# Substitutions in a minibinder against a Burkholderiaceae TUDOR domain protein

The target was the hypervirulence associated TUDOR domain-containing protein from Burkholderiaceae, possibly represented by a single domain, and the binder was an 88-residue minibinder.

Target sequence: MNQRLKPHDPVAWQTPQGETHGQVTRVIKHATTVRGRHVAASPEAPSYEVQSAKSGKHAVHRASALHKRSGR

Starting binder sequence: HLSLQQIFFLAMREFLRENPEKAKGVDPDGDASGVEFTPRDVFRFADIFSRHLRREGVRRRESLREVAERAGITEPISVDDLMELLLR

Predicted starting complex, target first:
């Protein structure tokens, strides 16, 4: 079962440097280009733009790569 | 105990160290979302990830090479695609 996330949802994800966290900034439900990169997405399998609280930088991830944080 | 995702990203760190040309696409803050994996890269990564899984005592019904072969990958895929493929 795939989770559904919304803008401003707090999330965590893994990187080669360890776990990081931030928030969802955009829901991507159709294939598009983000910062020069093709992002595959559909309403059934959306991708999410997220912003790292640590660095302020943005990344694009599928729901399966993100963990919604509760209470933080 | 490490989660499967944590083990995956430890293997990813080793892969990027061994394949520095792939690290050029990595965000300086360590997010690997922009790295592309060719079919050959998938098999190279599968070998590394298998070793990490074995080190952590994780058993799998199917080998990672078998999974990659059945997927029939012909185009480069993202880190998230690779994770979904190998962590089913």
């Amino acid at each position: 079962m795939n989770q559904r996330l919304k803008p401003h949802d707090p999330v965590a994800w893994q990187t080669p440097q360890g776990e990081t966290h931030g928030q969802v900034t955009r829901v991507i439900k159709h294939a598009t280009t983000v910062r020069g990169r093709h992002v595959a997405a559909s309403p059934e399998a959306p991708s999410y733009e997220v912003q790292s609280a640590k660095s302020g930088k943005h990344a694009v991830h599928r729901a399966s790569a993100l963990h919604k944080r509760s209470g933080r | 105990h490490l989660s499967l995702q944590q083990i995956f990203f430890l293997a990813m760190r080793e892969f990027l160290r061994e394949n520095p040309e792939k690290a050029k696409g990595v965000d300086p803050d360590g997010d690997a979302s922009g790295v592309e994996f060719t079919p050959r890269d998938v098999f190279r990564f599968a070998d590394i990830f298998s070793r990490h899984l074995r080190r952590e005592g994780v058993r799998r019904r199917e080998s990672l090479r078998e999974v990659a072969e059945r997927a029939g990958i012909t185009e480069p895929i993202s880190v998230d695609d690779l994770m979904e493929l190998l962590l089913r």

The site on the target included a strand and loop from W13 to Q17, the basic residue R37, and a largely polar stretch from S52 to H67. In the starting design, binder helix 1 lay against target Q14 to P16 and reached S64 and H67. A binder loop carrying D27, D29 and D31 met target W13, S55, K57 and H61, while helix 5 faced target H61 to A65.

All structures and binding effects described here were predicted by a model, and experiments might show something different. Each trial was made on the best design so far and compared with it, and only improvements were carried forward.

## 1. D31->P

The loop substitution D31->P made the design less likely to bind, by the model. The aspartate had hydrogen bonded to target W13 and H61, whereas the proline variant could not be placed reliably. Proline has no polar side chain and also restricts the backbone, and either property may have contributed.

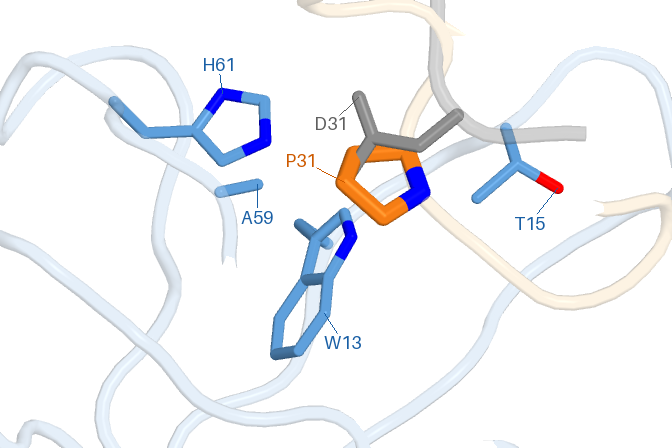
D31->P is shown with the old side chain in gray, the new one in orange, and target W13, T15, A59 and H61 in blue. These views use one predicted model apiece and draw its polar contacts as dashes; the text goes by what most predictions agree on, which may be fewer bonds.

## 2. D27->Y

With D27->Y, the predicted likelihood of binding was about the same. The loop aspartate had rested against target K57 and formed a salt bridge with it. Tyrosine lay against target A59 instead, and binder Q5 lost its hydrogen bond to the backbone of target S64. The salt bridge thus appeared replaceable.

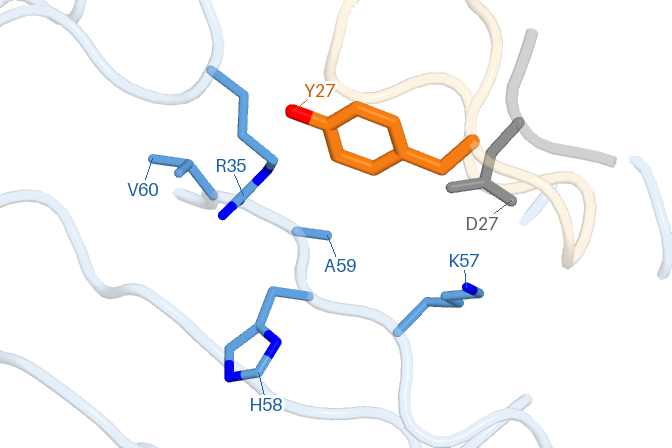
D27->Y is shown beside target K57, H58, A59 and V60.

## 3. G34->I

G34->I left the design about as likely to bind in the model. The loop glycine had only grazed target R37, and isoleucine made similarly faint contact with R35 and R37. Binder Q5 gained packing against target Q14 but lost its hydrogen bond to H67. The added hydrophobic bulk seemingly found little to rest on.

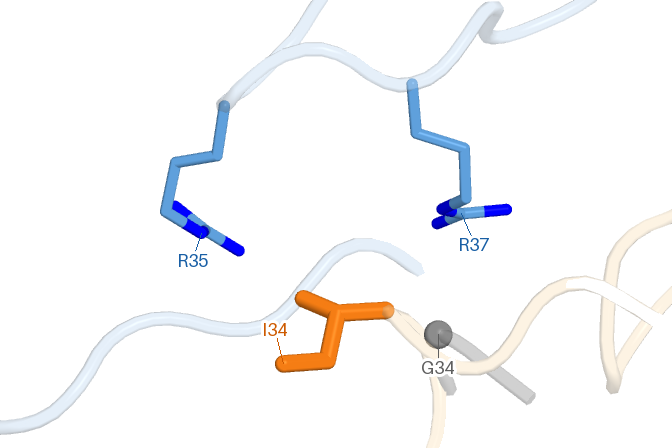
G34->I is shown near target R35 and R37.

## 4. D29->N

The model judged D29->N about as likely to bind as the starting design. Aspartate had touched and hydrogen bonded to target S55, while the neutral asparagine lay against K57. Binder D31 also gained contact with target T15. The loop appeared to exchange one set of contacts for another of similar value.

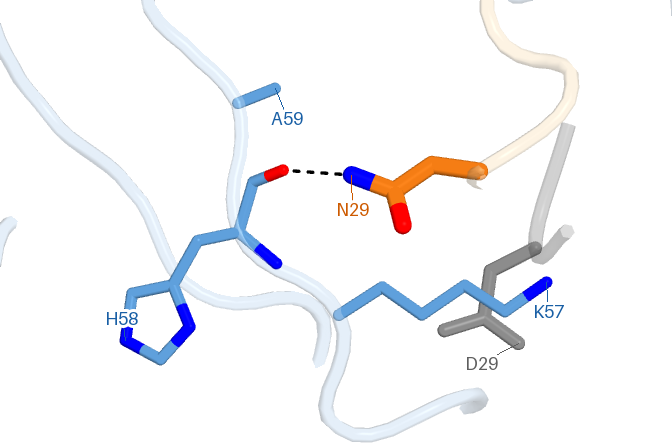
D29->N is shown with target K57, H58 and A59, with the old binder laid onto the new pose.

## 5. S78->Y

S78->Y made the design more likely to bind, by the model, and was carried forward. Serine, in the loop before helix 5, had made no stable target contact, but tyrosine reached target R37. An aromatic ring can lie along an arginine side chain, which may explain the gain.

Binder S33 also gained hydrogen bonds to target R37 and the backbone of V60, while binder E84 lost its packing and salt bridge with target R62.

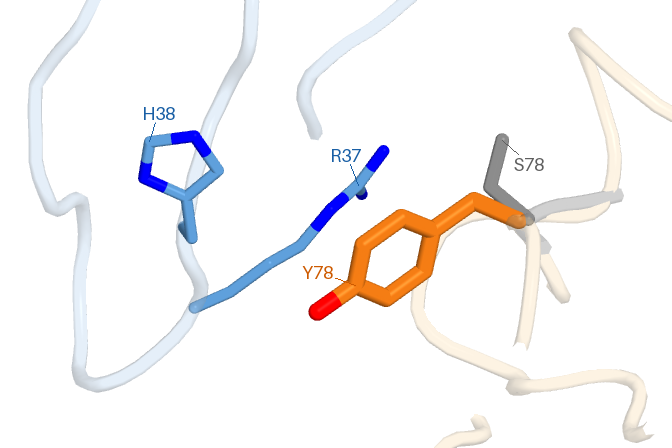
S78->Y is shown with target R37 and H38.

## 6. S33->I

After S33->I, binding was predicted to be far less likely. This loop serine had hydrogen bonded to target R37 through both backbone and side chain, and also to the backbone of target V60. The variant had no dependable bound arrangement. Isoleucine lacks the hydroxyl, and its branched side chain was probably too bulky for this polar spot.

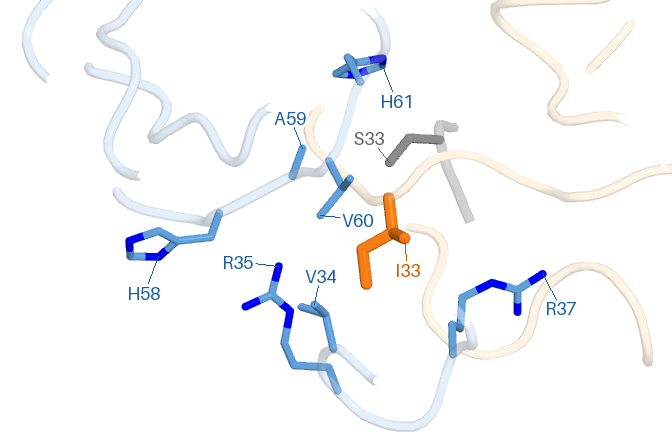
S33->I is shown among target residues including R37, A59, V60 and H61.

## 7. L16->F + D31->W

The pair L16->F + D31->W was far less likely to bind, by the model. L16 in helix 1 had brushed target P16, and D31 had hydrogen bonded to target W13 and H61 while resting against A59. The model could not position the variant with confidence. Loss of the aspartate was a plausible cause, given trial 1, but the two substitutions were not separated.

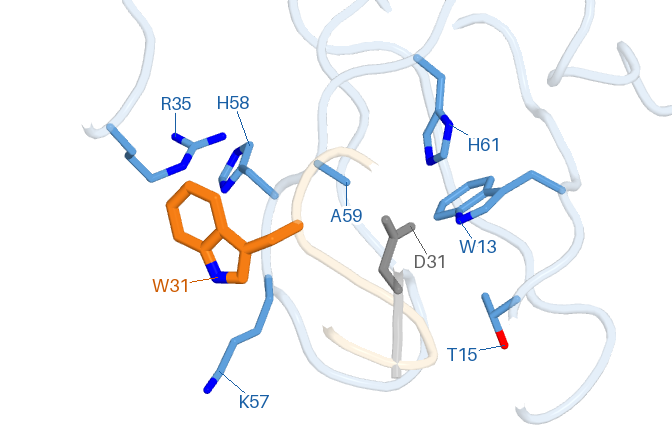
D31->W is shown with target W13, T15, A59 and H61, with the variant laid onto the earlier design's pose.

## 8. R13->L

R13->L, in helix 1, lowered the modelled likelihood of binding. Leucine lay against target P16, as arginine had. The losses appeared in the binder loop, where D31 no longer packed against target A59 and S33 lost its hydrogen bond to the backbone of target V60. This suggested an indirect effect on how the loop was seated.

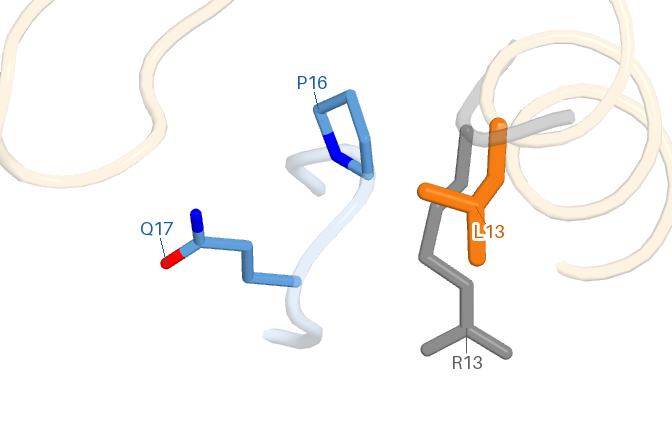
R13->L is shown beside target P16 and Q17.

## 9. F9->W + E84->H

By the model, F9->W + E84->H made binding less likely. In helix 1, tryptophan covered target Q14, T15 and P16, as phenylalanine had. In helix 5, E84 had touched and hydrogen bonded to target S64, whereas histidine lay against R62.

Binder M12 lost contact with target P16, binder D31 with target A59, and binder S33 lost a hydrogen bond to target R37. The decline could not be assigned to either substitution alone.

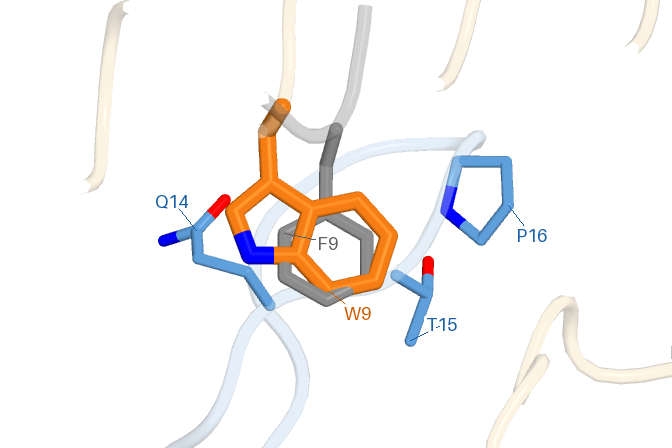
F9->W is shown with target Q14, T15 and P16.

## 10. Y78->T

Y78->T gave a design that the model found less likely to bind. The tyrosine's packing against target R37 disappeared, and threonine made no lasting contact. Binder Q5 exchanged its hydrogen bonds to target S64 and H67 for contact with Q14, binder D31 left target A59, and binder E84 regained its salt bridge with target R62. Like serine, threonine was probably too short to reach R37.

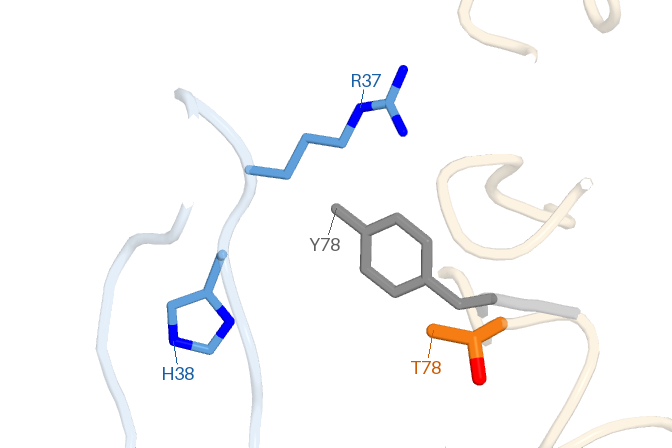
Y78->T is shown near target R37 and H38.

## 11. D31->L

D31->L made predicted binding far less likely. The hydrogen bonds to target W13 and H61 and the packing against A59 gave way to a glancing contact with P16. Binder D29 gained a hydrogen bond to target S52 and lost its packing against S55. Since leucine resembles aspartate in shape, the result pointed to a need for the polar group, which proline and tryptophan had also removed.

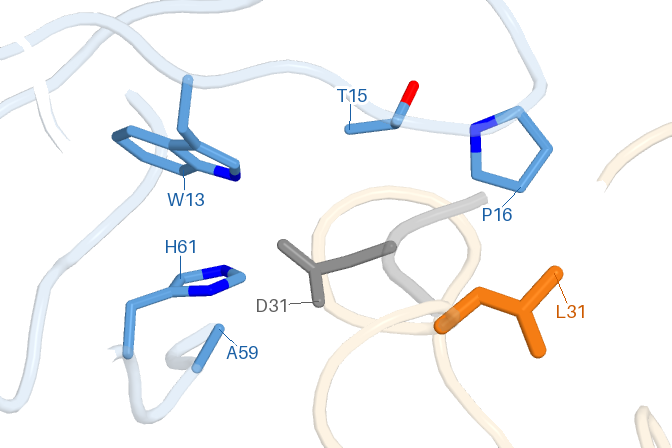
D31->L is shown with target W13, P16, A59 and H61.

## 12. D80->L

The helix 5 variant D80->L was far less likely to bind, according to the model. Aspartate had fitted against target H61 and R62, hydrogen bonding to the H61 side chain and the R62 backbone. No reliable placement emerged with leucine, presumably because a hydrocarbon side chain could not satisfy those polar partners.

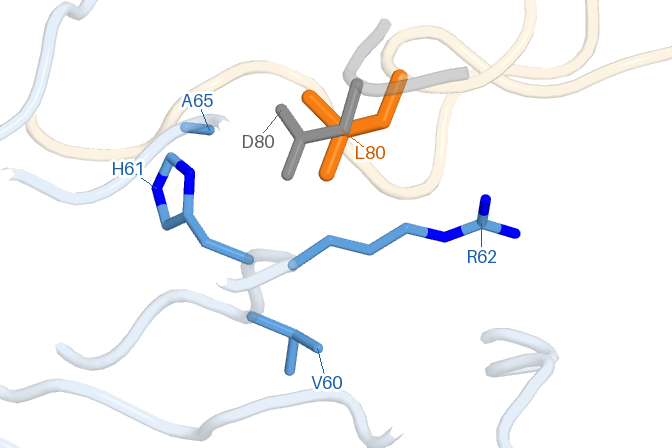
D80->L is shown with target V60, H61, R62 and A65.

## 13. D80->Y + D81->Y

With D80->Y + D81->Y, the computed likelihood of binding fell sharply. D80 had engaged target H61 and R62, and its neighbour D81 had formed a salt bridge with R62. The variant's position on the target was uncertain. Two large neutral rings probably suited this basic patch poorly, although the share due to position 81 was not isolated.

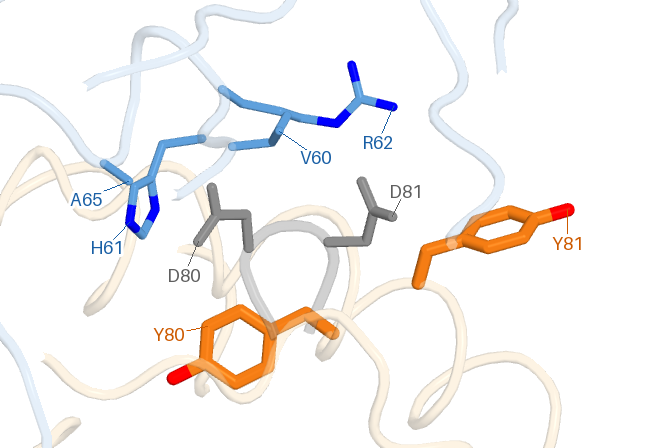
D80->Y + D81->Y is shown with target H61, R62 and A65, with the variant laid onto the earlier design's pose.

## 14. D27->L

D27->L was more likely to bind, by the model, and joined Y78 in the best design so far. By this stage D27 only skimmed target H58 and A59, and leucine made similarly light contact with K57, H58 and A59.

Binder D29 gained a hydrogen bond to target S52, but D31 lost its packing against target A59, and S33 lost its side-chain hydrogen bonds to target R37 and V60. These contacts did not clearly explain the improvement.

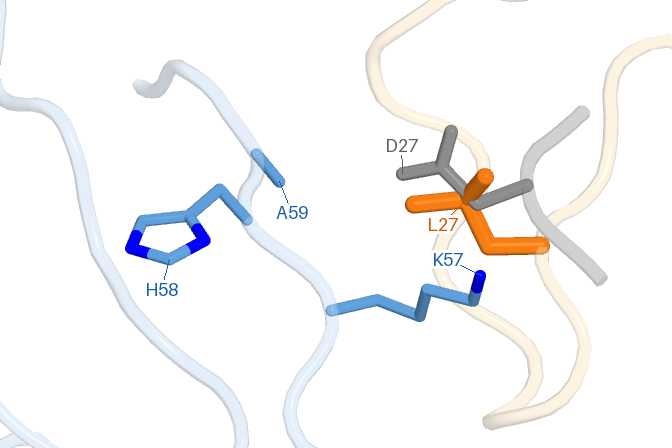
D27->L is shown beside target K57, H58 and A59.

## 15. L16->Y

The model rated L16->Y far less likely to bind. Both side chains rested against target P16, but binder F9 lost its own contact with that proline. Hydrogen bonds from binder D29 to target S52 and from binder D31 to target W13 also disappeared.

New contacts of binder L27, D31 and S33 with target Q17, A59 and V60, respectively, did not compensate. The larger ring may have shifted helix 1 and the loop, a reading compatible with the phenylalanine in trial 7.

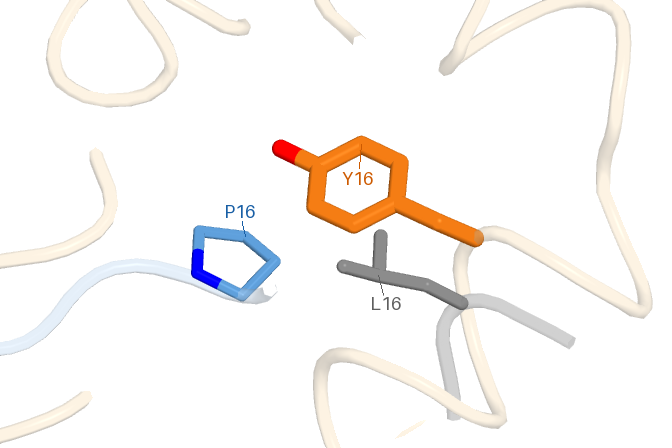
L16->Y is shown next to target P16.

## 16. Q5->N

Q5->N left the design far less likely to bind in the model. Glutamine, near the start of helix 1, had lain against target Q14 and hydrogen bonded to H67, while asparagine held no stable contact. Both carry an amide, so the loss of one methylene group of reach was the likely cause.

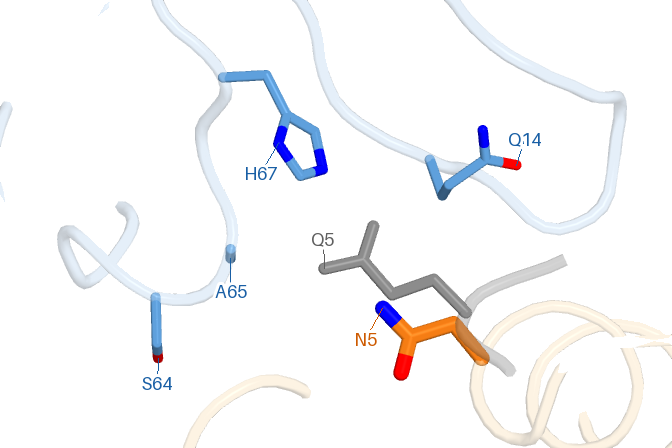
Q5->N is shown with target Q14, S64, A65 and H67.

## 17. L27->M

Binding became less likely with L27->M, by the model. Leucine had only brushed target K57, H58 and A59, whereas methionine packed against K57. Closer contact therefore brought no predicted benefit at this loop position, and the contacts left the decline unexplained.

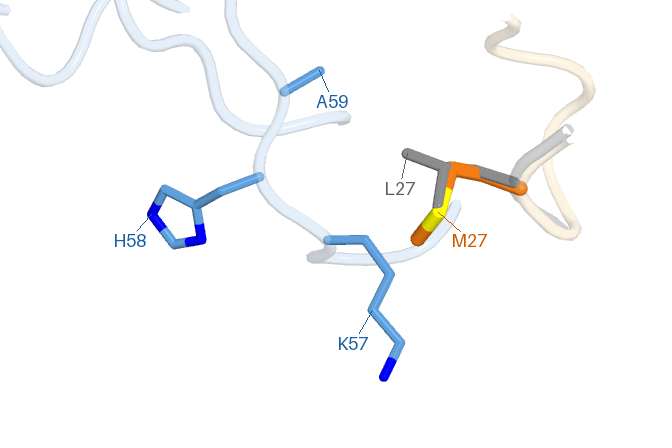
L27->M is shown near target K57, H58 and A59.

## 18. M83->Q

M83->Q, in helix 5, was predicted to be far less likely to bind. Methionine had rested on target A65, and glutamine kept no steady contact with the target. The two side chains are similar in length, so the alanine's methyl group probably called for a nonpolar partner.

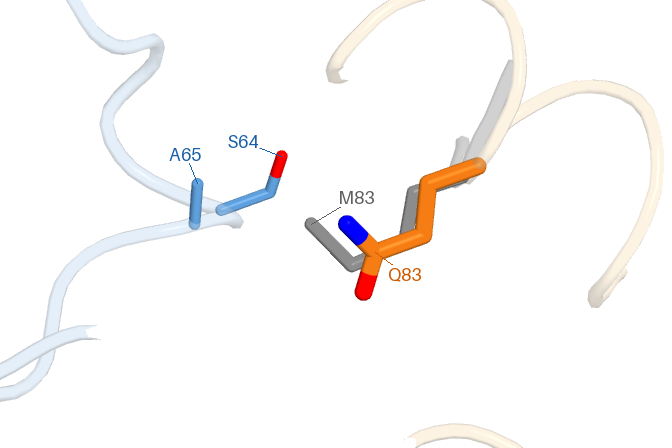
M83->Q is shown with target S64 and A65.

## 19. E36->R + E84->Q

E36->R + E84->Q made the design more likely to bind, by the model, and both substitutions were kept. Loop position 36 had no stable target contact before or after. In helix 5, glutamine retained the glutamate's hydrogen bond to target S64, though not its packing there. The contacts did not explain the gain. The shift toward positive charge may have mattered, but neither substitution was tested alone.

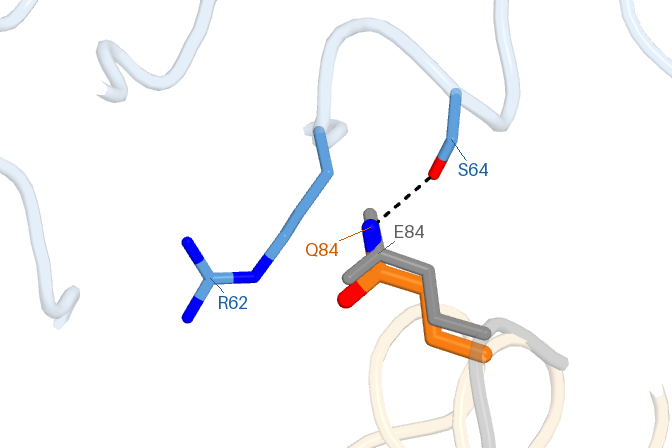
E84->Q is shown with target R62 and S64.

## The final design

The best design overall came from trial 19 and carried D27->L + E36->R + S78->Y + E84->Q. By the model, it was far more likely to bind than the starting design, and its interface was predicted with confidence.

Final binder sequence: HLSLQQIFFLAMREFLRENPEKAKGVLPDGDASGVRFTPRDVFRFADIFSRHLRREGVRRRESLREVAERAGITEPIYVDDLMQLLLR

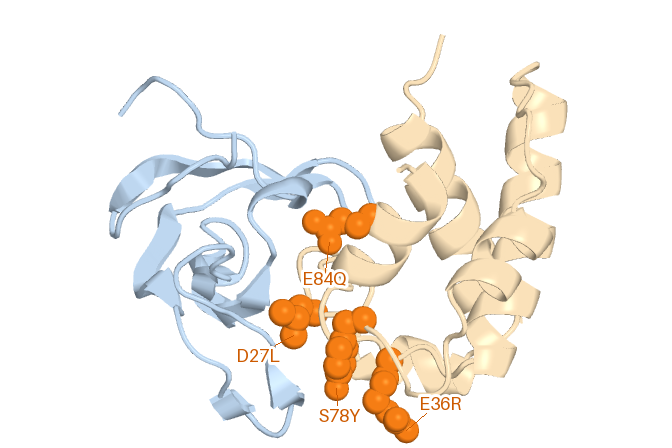
The whole final complex is shown with the target in pale blue, the binder in pale orange, and the side chains that differ from the start as orange spheres.

## What the predictions favored against this target

The predictions favored short polar side chains around target H61. Binder D31 hydrogen bonded to target W13 and H61, and binder D80 to target H61 and the R62 backbone, while the small binder S33 sat by target R37 and H61. Every hydrophobic or aromatic replacement at these positions lowered the predicted likelihood of binding. Binder D81 added a salt bridge to target R62, although its value was never tested separately.

Around this polar centre, the model favored packing of the right size and reach: tyrosine at binder position 78 against target R37, nonpolar methionine at 83 against target A65, and the full length of glutamine at 5 beside target Q14. Binder F9, M12, L16 and A32 gathered around target P16. Variants with larger rings at 9 or 16 fared worse, though only L16->Y was tested alone, and arginine was preferred to leucine at 13.

Binder positions 27, 29 and 34 were more tolerant, with leucine favored at 27, and R36 with Q84 was favored as a pair. The predictions argued against burying the target's polar groups under hydrophobic side chains, crowding target P16, shortening binder residues 5 or 78, or making binder residue 83 polar.